The surface this binder covered on bS16, a small ribosomal subunit protein from Chlamydiota, ran from a pair of loops, across several strands, to an adjoining helical region. It mixed aromatic and aliphatic side chains with polar and charged ones. The binder was a helical miniprotein of 92 residues that faced it mainly with its third and fourth helices.

Target sequence: MAVKIRLRQQGRTNRQTYRLVACDTHVKRDGKYLDNLGWYDPFMAENNAKLNEEKTLHWLNLGAEMTHEAKQLIARVAPGIIKQWNDKREARKVKLAAKRRANRKKSAEPAKETGSKKSAK

Starting binder: MSAYLRRIYLEMERAMREMAARLPGERRRRVREFIREAERIAAAGSPSVIPDLLRILHGVMQVVADDRDDVRRLQRIQRKLLRAALREFIRN

Co-folded model of the target and the binder:
Amino acid sequence: MAVKIRLRQQGRTNRQTYRLVACDTHVKRDGKYLDNLGWYDPFMAENNAKLNEEKTLHWLNLGAEMTHEAKQLIARVAPGIIKQWNDKREARKVKLAAKRRANRKKSAEPAKETGSKKSAK
Amino acid sequence: MSAYLRRIYLEMERAMREMAARLPGERRRRVREFIREAERIAAAGSPSVIPDLLRILHGVMQVVADDRDDVRRLQRIQRKLLRAALREFIRN
């Protein structure tokens, strides 16, 4: 199951706000979501956003992707989440690169050549 | 006011003026008052421009609540204002 964290306009017809939600990427766009992570209310001048940091980190740790706007909102409201997420991604990149280097070393170990092949293609 | 927000404001003002032109007495007066308030907010450079415009839009929606086409038009403008608000909120 591929999960996406996104913003969704929601609420009364005449008073829409934004909700930050985790939803399945493959489910229809008709509004079912897996979890409610927070909100942003443009009608308010102050105290106009809130985020459940625990739930947000939970879904991110499970591999959820963020839309650009969701990432930007999270960065504004709870920048520590974005830092943790970036740090984990960078650590994974380093680990993957080390694994690739180890595999390349294994492939480059001298094999006894029983013949050399020249191919013109 | 950003160029993007100004375009939305002009669309909102046009919609409100067209509605006022079609409305009878008291409702016309109410929409015209909302138009004047929106003009004051735009001219003054209010720090709360988008929340104030959203309140005005909501007020006009209540005046024209019985006209489905007018409500839908104002809802489209509301969605644009909500998006403009989000863009400004997340800007560094």
């Amino acid at each position: 199951m591929a999960v996406k964290i996104r913003l969704r306009q929601q609420g009364r017809t005449n008073r829409q706000t934004y909700r930050l939600v985790a939803c399945d990427t493959h489910v229809k766009r008709d509004g079912k979501y897996l979890d409610n992570l927070g909100w942003y209310d443009p009608f308010m001048a102050e105290n106009n956003a809130k985020l459940n940091e625990e739930k947000t980190l939970h879904w991110l740790n499970l591999g959820a992707e963020m839309t650009h706007e969701a990432k930007q909102l999270i960065a504004r409201v709870a920048p520590g989440i974005i830092k943790q997420w970036n740090d984990k991604r960078e650590a994974r990149k380093v680990k993957l690169a080390a694994k690739r280097r180890a595999n390349r070393k294994k492939s480059a170990e001298p094999a006894k050549e029983t013949g050399s092949k020249k191919s013109a293609k | 006011m950003s160029a993007y927000l100004r375009r939305i404001y002009l669309e909102m003002e046009r919609a409100m003026r067209e509605m006022a032109a079609r409305l009878p007495g008291e409702r016309r007066r109410r929409v015209r008052e909302f138009i004047r308030e929106a003009e004051r907010i735009a001219a003054a450079g209010s720090p709360s421009v988008i929340p104030d415009l959203l309140r005005i839009l909501h007020g006009v929606m209540q005046v024209v609540a019985d006209d489905r086409d007018d409500v839908r038009r104002l809802q489209r403008i509301q969605r644009k204002l909500l998006r403009a608000a989000l863009r400004e909120f997340i800007r560094n």

All structures and outcomes here were computed, and experiments might tell a different story. Each variant was made from, and compared with, the best design so far, called the template. Changes always refer to the binder.

## Variant 1: R83M, L86D, I90Q

All three changes fell on helix 4. Arg83 had formed a salt bridge with the target's Glu69 and a backbone hydrogen bond with its Tyr18. Leu86 had rested on the target's Leu7, Tyr18, Tyr40 and Glu69, and Ile90 on its Gln72 and Leu73.

Relative to the template, the trio was predicted to strongly disfavor complex formation, and no reliable pose emerged. Aspartate on a largely hydrophobic patch beside a glutamate was a plausible culprit, but the lost salt bridge or the polar residue at 90 could also have mattered.

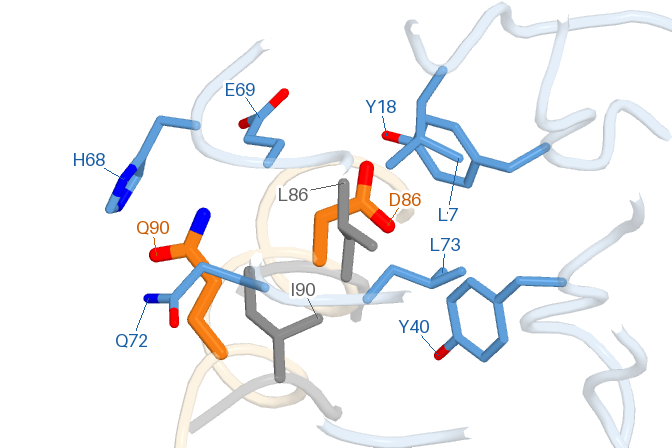
L86D and I90Q overlaid on the template's pose near target Leu7, Tyr18, Tyr40, Glu69, Gln72 and Leu73, with old side chains gray, new ones orange and target residues blue. These views use one predicted model apiece and draw its polar contacts as dashes; some don't hold up in repeat predictions, and the text doesn't count them.

## Variant 2: F89N

Phe89, late in helix 4, had nestled among the target's Tyr40, Ala49, Leu73, Arg76 and Val77, with a backbone hydrogen bond to Arg76.

The predicted effect on affinity was severely detrimental, and the binder could not be placed with confidence. Small, polar asparagine probably could not replace the phenyl ring's fit in this mostly nonpolar pocket.

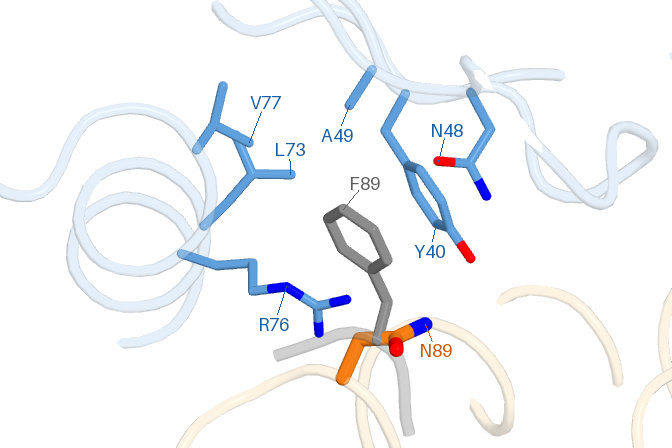
F89N overlaid on the template's pose, with target Tyr40, Ala49, Leu73, Arg76 and Val77.

## Variant 3: Q75K

Gln75, earlier in helix 4, had leaned on the target's loop residue Thr13.

The model said lysine left the interface about as strong as before. Lys75 only grazed Thr13, while the binder's Gln78 gained a hydrogen bond to that residue's backbone, and its Leu54 and Ala85 slipped off the target's Pro42. Gains and losses may have canceled, and Gln75 stayed.

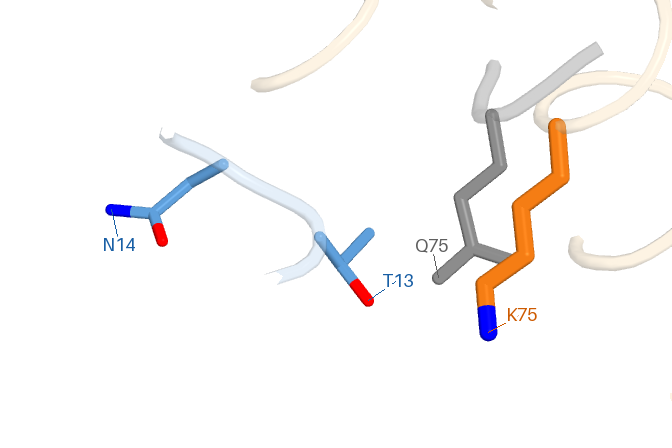
Q75K beside target Thr13 and Asn14.

## Variant 4: F89W

This change put a larger aromatic in place of Phe89, the ring held by the target's Tyr40, Ala49, Leu73, Arg76 and Val77.

With tryptophan, predicted binding worsened sharply, leaving no trustworthy pose. Alongside the asparagine result, this suggested a pocket that selected for size and shape, where being aromatic was not enough.

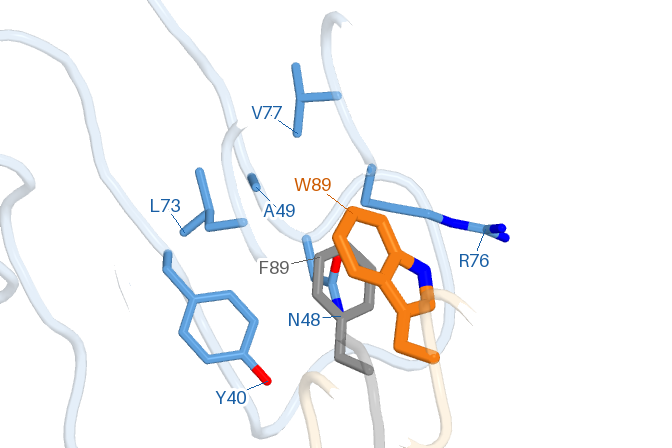
F89W among target Tyr40, Ala49, Leu73, Arg76 and Val77.

## Variant 5: M61L

Met61, on helix 3, had lain against the target's loop residue Asn14.

Much tighter binding was computed, and M61L entered the template. Leucine kept the Asn14 contact, while the binder's Gln75 gained a hydrogen bond to that residue and Gln78 closed against it. Farther off, the binder's Pro51 reached the target's Met44, and Leu86 lost touch with the target's Glu69. Shorter and less flexible than methionine, leucine may have helped both helices settle around Asn14.

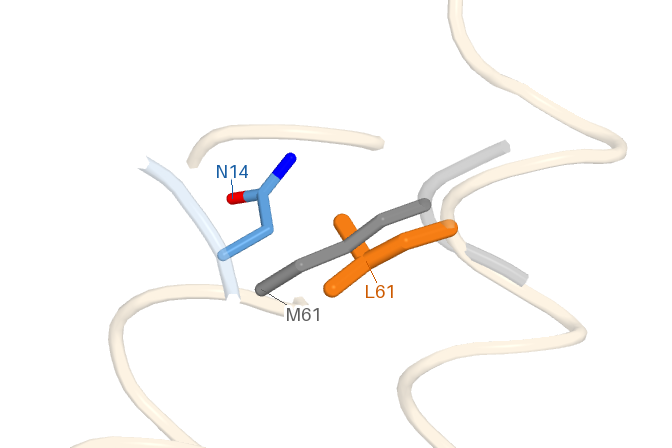
M61L next to target Asn14.

## Variant 6: E13R, H58Y, N92Q

Glu13, on helix 1, had made no lasting target contact. His58, on helix 3, had touched the target's Asn14, and the terminal Asn92 had just brushed its Arg76.

Compared with the template, the set seemed to favor complex formation in the model, and all three changes were carried forward. Arg13 stayed clear of the target, Tyr58 kept the Asn14 contact, and Gln92 both rested on Arg76 and hydrogen-bonded to it. Glutamine's extra reach or tyrosine's broader ring might have helped, but no change was tested alone.

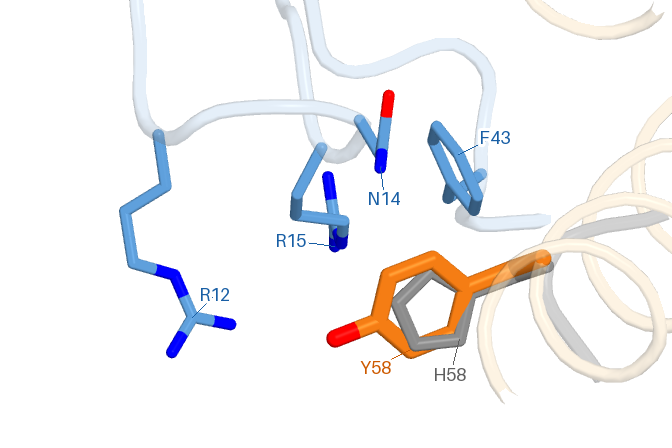
H58Y with target Arg12, Asn14, Arg15 and Phe43.

## Variant 7: I90L

Ile90, near the end of helix 4, had sat against the target's helical residues Gln72 and Leu73.

No real effect on affinity was expected. Leucine kept both partners and also reached the target's Glu69, so either isomer apparently supplied enough nonpolar surface. The template retained isoleucine.

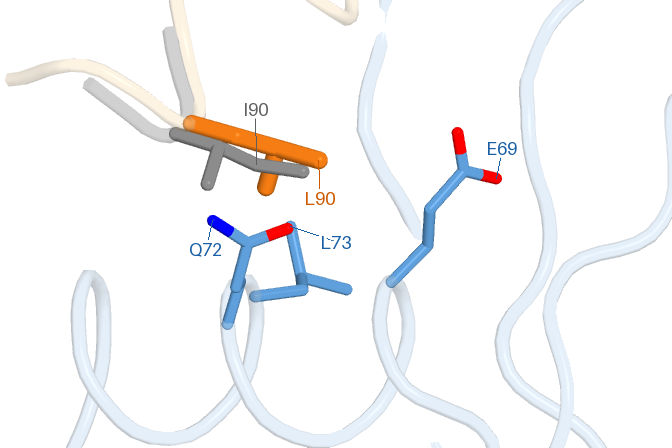
I90L against target Glu69, Gln72 and Leu73.

## Variant 8: P51S, A85L, F89L

Pro51, on helix 3, had touched the target's Met44 and Ala45. Ala85, on helix 4, had lain on the target's Pro42 with a backbone hydrogen bond to its Tyr40, and Phe89 had filled the neighboring pocket.

The model said the combination greatly weakened the interface, and it found no dependable pose. Losing the phenyl ring fitted the earlier results at 89, though crowding at 85 or the loss of proline could have contributed.

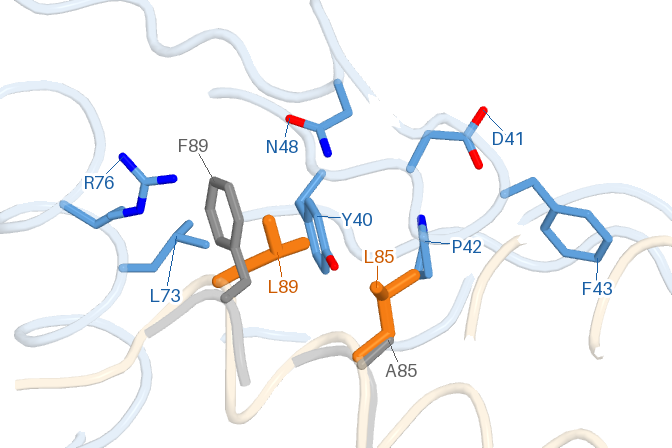
F89L and A85L overlaid on the template's pose, near target Tyr40, Pro42, Phe43, Leu73 and Arg76.

## Variant 9: Q62E, A85S, I90L

Gln62, on helix 3, had no regular partner on the target. Ala85 had met the target's Tyr40 and Pro42, and Ile90 its Gln72 and Leu73.

Predicted binding held, and the template stood. Ser85 preserved alanine's contacts and added a hydrogen bond to Tyr40, Leu90 again reached the target's Glu69, and Glu62 remained unengaged. Serine seemed small enough to fit, although its extra bond brought no evident net gain.

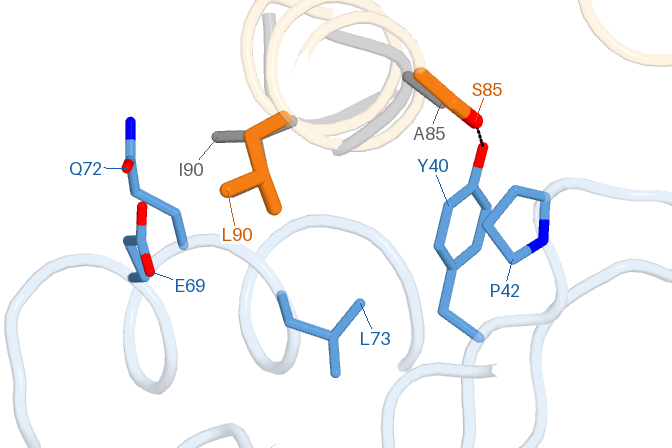
I90L and A85S with target Tyr40, Pro42, Glu69, Gln72 and Leu73.

## Variant 10: E33A, Q62E, I90L

Neither Glu33, on helix 2, nor Gln62 had consistently touched the target, while Ile90 had bordered its Gln72 and Leu73.

Binding was computed to be essentially unaltered, so nothing was kept. Ala33 and Glu62 stayed off the interface, and Leu90 added its usual contact with the target's Glu69. The charge changes probably lay too far from the target to matter.

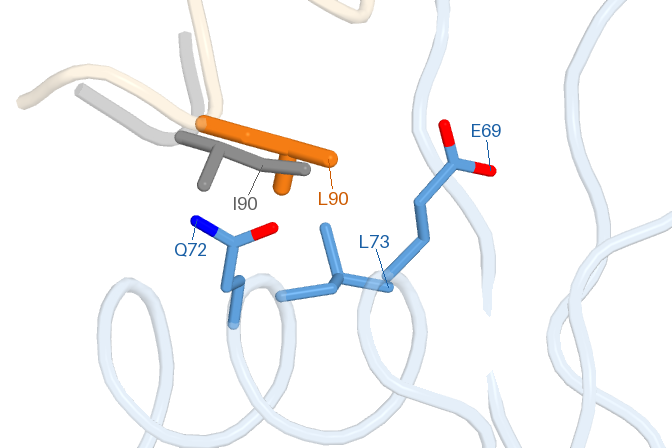
I90L beside target Glu69, Gln72 and Leu73.

## Variant 11: Q62E

Here Gln62, which had no steady target contact, was changed alone.

Relative to the template, glutamate appeared to leave predicted complex formation unaffected. It found no partner either, suggesting that this position tolerated an amide or an acid. Glutamine stayed.

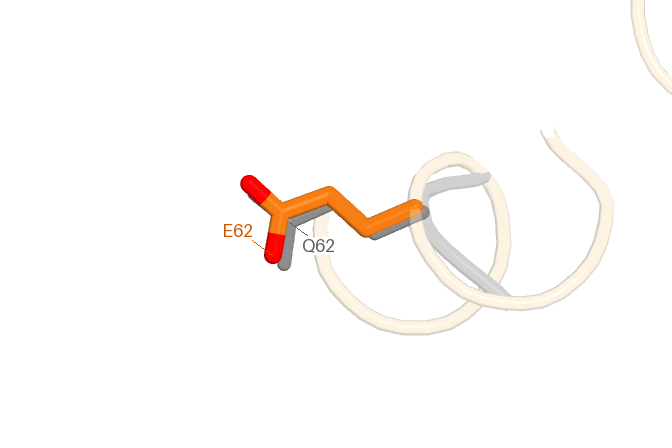
Q62E, with no target residue near enough to draw.

## Variant 12: S48T

Ser48, in the loop before helix 3, had skimmed the target's Ala45.

The expected effect on affinity was negligible. Threonine made fuller contact with Ala45, presumably through its added methyl group, but this small gain at the rim did not earn it a place in the template.

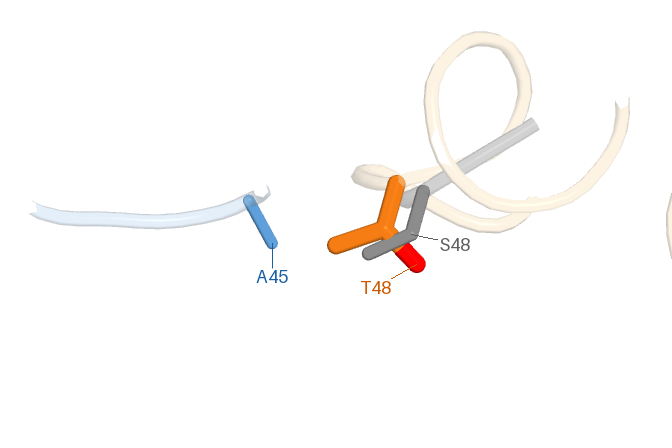
S48T next to target Ala45.

## Variant 13: Y58R

Tyr58, on helix 3, had rested against the target's Asn14.

The model said arginine weakened the interface, so tyrosine was retained. Arg58 left Asn14 and lay against the target's Arg15, bringing like charges together. Repulsion and the lost ring contact were both likely costs beside this arginine-bearing loop.

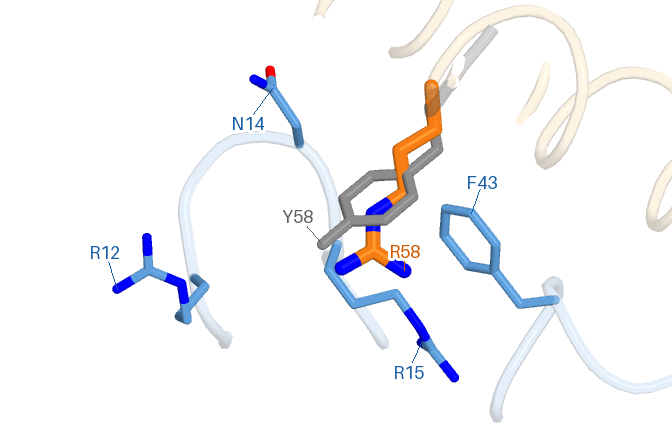
Y58R near target Arg12, Asn14, Arg15 and Phe43.

## Variant 14: R55S

Arg55, also on helix 3, had made only glancing contact with the target's Phe43.

With serine, modelled binding held steady, and the template was unchanged. Ser55 touched Phe43 just as lightly, implying that arginine's length and charge had contributed little.

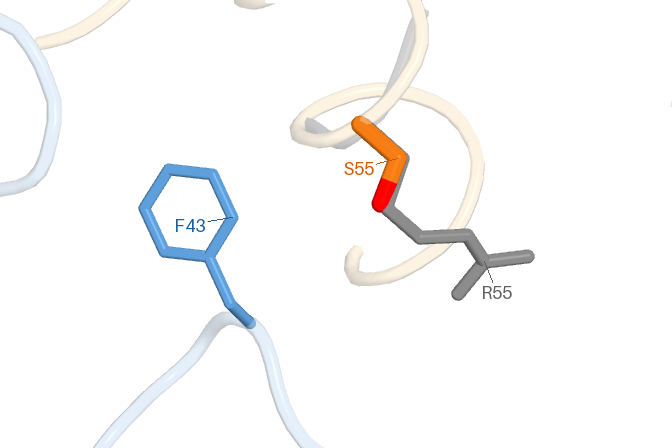
R55S beside target Phe43.

## Variant 15: S48A, L82E, I90A

Ser48 had scarcely reached the target's Ala45. Leu82, on helix 4, had covered the target's Tyr18 and Pro42, with a backbone hydrogen bond to Tyr18, and Ile90 had met its Gln72 and Leu73.

Far weaker binding was computed, with no convincing pose. Burying glutamate against tyrosine and proline rings would probably be costly, and alanine at 90 offered less nonpolar surface, but the individual effects could not be separated.

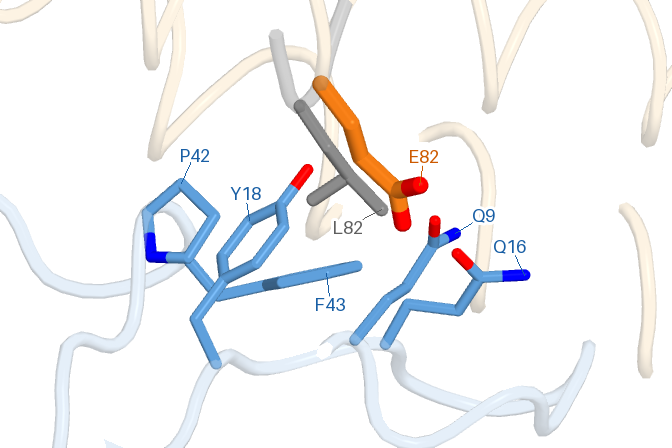
L82E among target Gln9, Gln16, Tyr18, Pro42 and Phe43.

## Variant 16: S2D

Ser2, at the binder's N-terminal end, had made no persistent contact with the target.

Against the template, aspartate seemed to make no difference to modelled complex formation. It too stayed away from the target, which likely explained the result, and it was not kept.

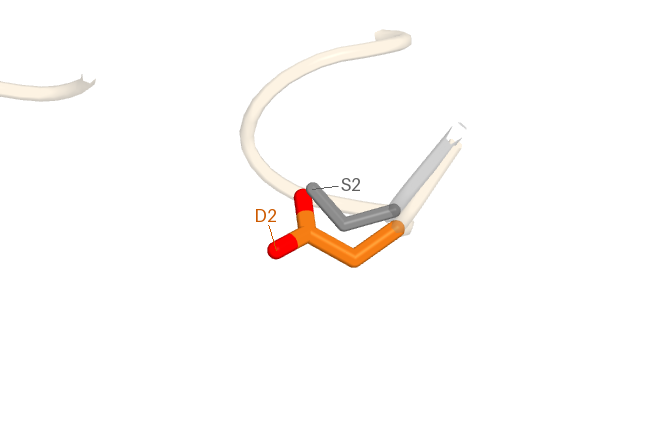
S2D, with no target residue close enough to show.

## Variant 17: L54V

Leu54, on helix 3, had spanned the target's loop residues Pro42 and Phe43.

The predicted effect on affinity was strongly detrimental. Val54 touched only Phe43, the binder's Pro51 came off the target's Met44 and Ala45, and Leu61 came off its Asn14. New hydrogen bonds from the binder's Gln78 and Arg79, to the target's Thr13 and Gln9 respectively, did not compensate. Valine, shorter and less suited to helices, may have unseated helix 3 more broadly.

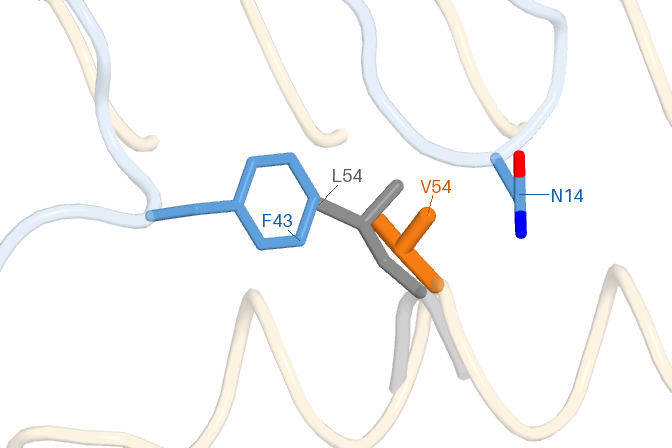
L54V near target Asn14 and Phe43, with the old binder overlaid on the new pose.

## Variant 18: M19I, L57I, I90L

Met19, on helix 1, and Leu57, on helix 3, had no stable target contacts. Ile90 had adjoined the target's Gln72 and Leu73.

The model said these changes left the interface intact, and none was adopted. The new isoleucines did not engage the target, while Leu90 once more extended to its Glu69. Each swap preserved hydrophobic character, probably making it easy to accommodate.

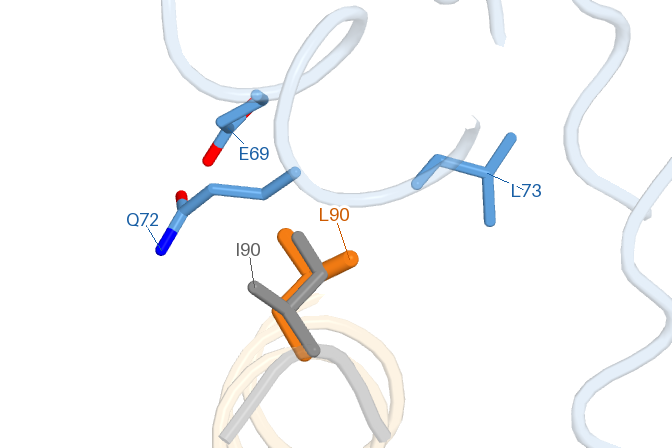
I90L with target Glu69, Gln72 and Leu73.

## Variant 19: Y58H, L82I, F89Y

Tyr58 had touched the target's Asn14, Leu82 had engaged its Tyr18 and Pro42, and Phe89 had occupied the pocket between its strands and helical region.

Predicted binding worsened greatly. Tyr89 kept only a contact with the target's Arg76. Ile82 still touched Tyr18 and Pro42 but lost the backbone hydrogen bond, and His58 met both Asn14 and Arg15. The binder's Ala85 also lost the target's Tyr40 and Pro42, and Leu86 traded Tyr18 for Glu69, while Gln78 gained a hydrogen bond to the target's Gln16. The added hydroxyl may have kept ring 89 out of its pocket, though the other changes could share responsibility.

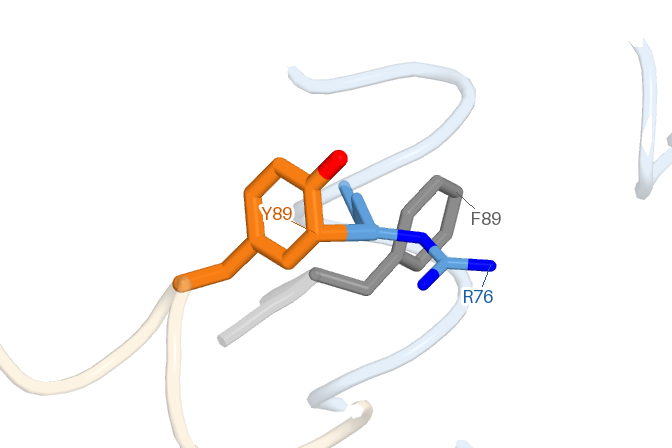
F89Y beside target Arg76, with the old binder overlaid on the new pose.

## What this target wants from a binder

The best design was variant 6, carrying E13R, H58Y, M61L and N92Q. It was predicted to bind far better than the start, with a confidently modelled interface.

Final binder: MSAYLRRIYLEMRRAMREMAARLPGERRRRVREFIREAERIAAAGSPSVIPDLLRILYGVLQVVADDRDDVRRLQRIQRKLLRAALREFIRQ

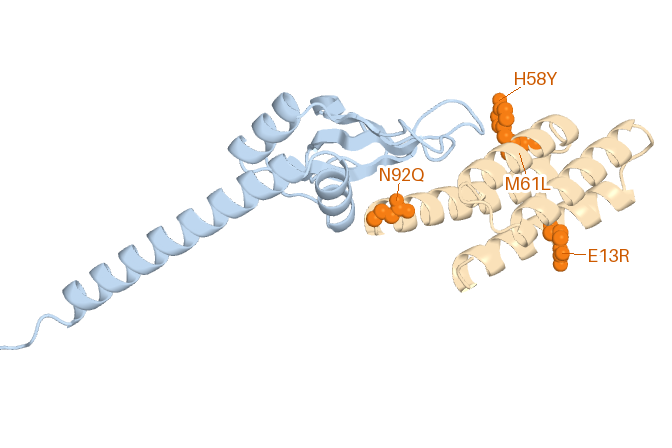
The final complex, with the target pale blue, the binder pale orange and side chains that differ from the start as orange spheres.

The predictions favored a closely fitted hydrophobic face on helix 4, with phenylalanine at 89 in the pocket formed by the target's Tyr40, Ala49, Leu73, Arg76 and Val77. Every variant replacing it fared far worse, including two that changed nothing else. Leu82 and Leu86 covered the target's strand tyrosines, position 85 accepted small alanine or serine, and position 90 took isoleucine or leucine.

On helix 3, the predictions favored leucine at 54, against the target's Pro42 and Phe43, and leucine at 61, against its Asn14. The binder's Tyr58, Gln75 and Gln78 also gathered around Asn14. Elsewhere, Arg83 paired with the target's Glu69 and Gln92 with its Arg76, though neither pairing was tested alone.

The predictions argued against valine at 54, arginine at 58 and, less certainly because other changes came with them, acids at 82 or 86 and bulk at 85. Swaps at the rim or away from the target were mostly neutral, and an extra contact did not by itself mean tighter predicted binding.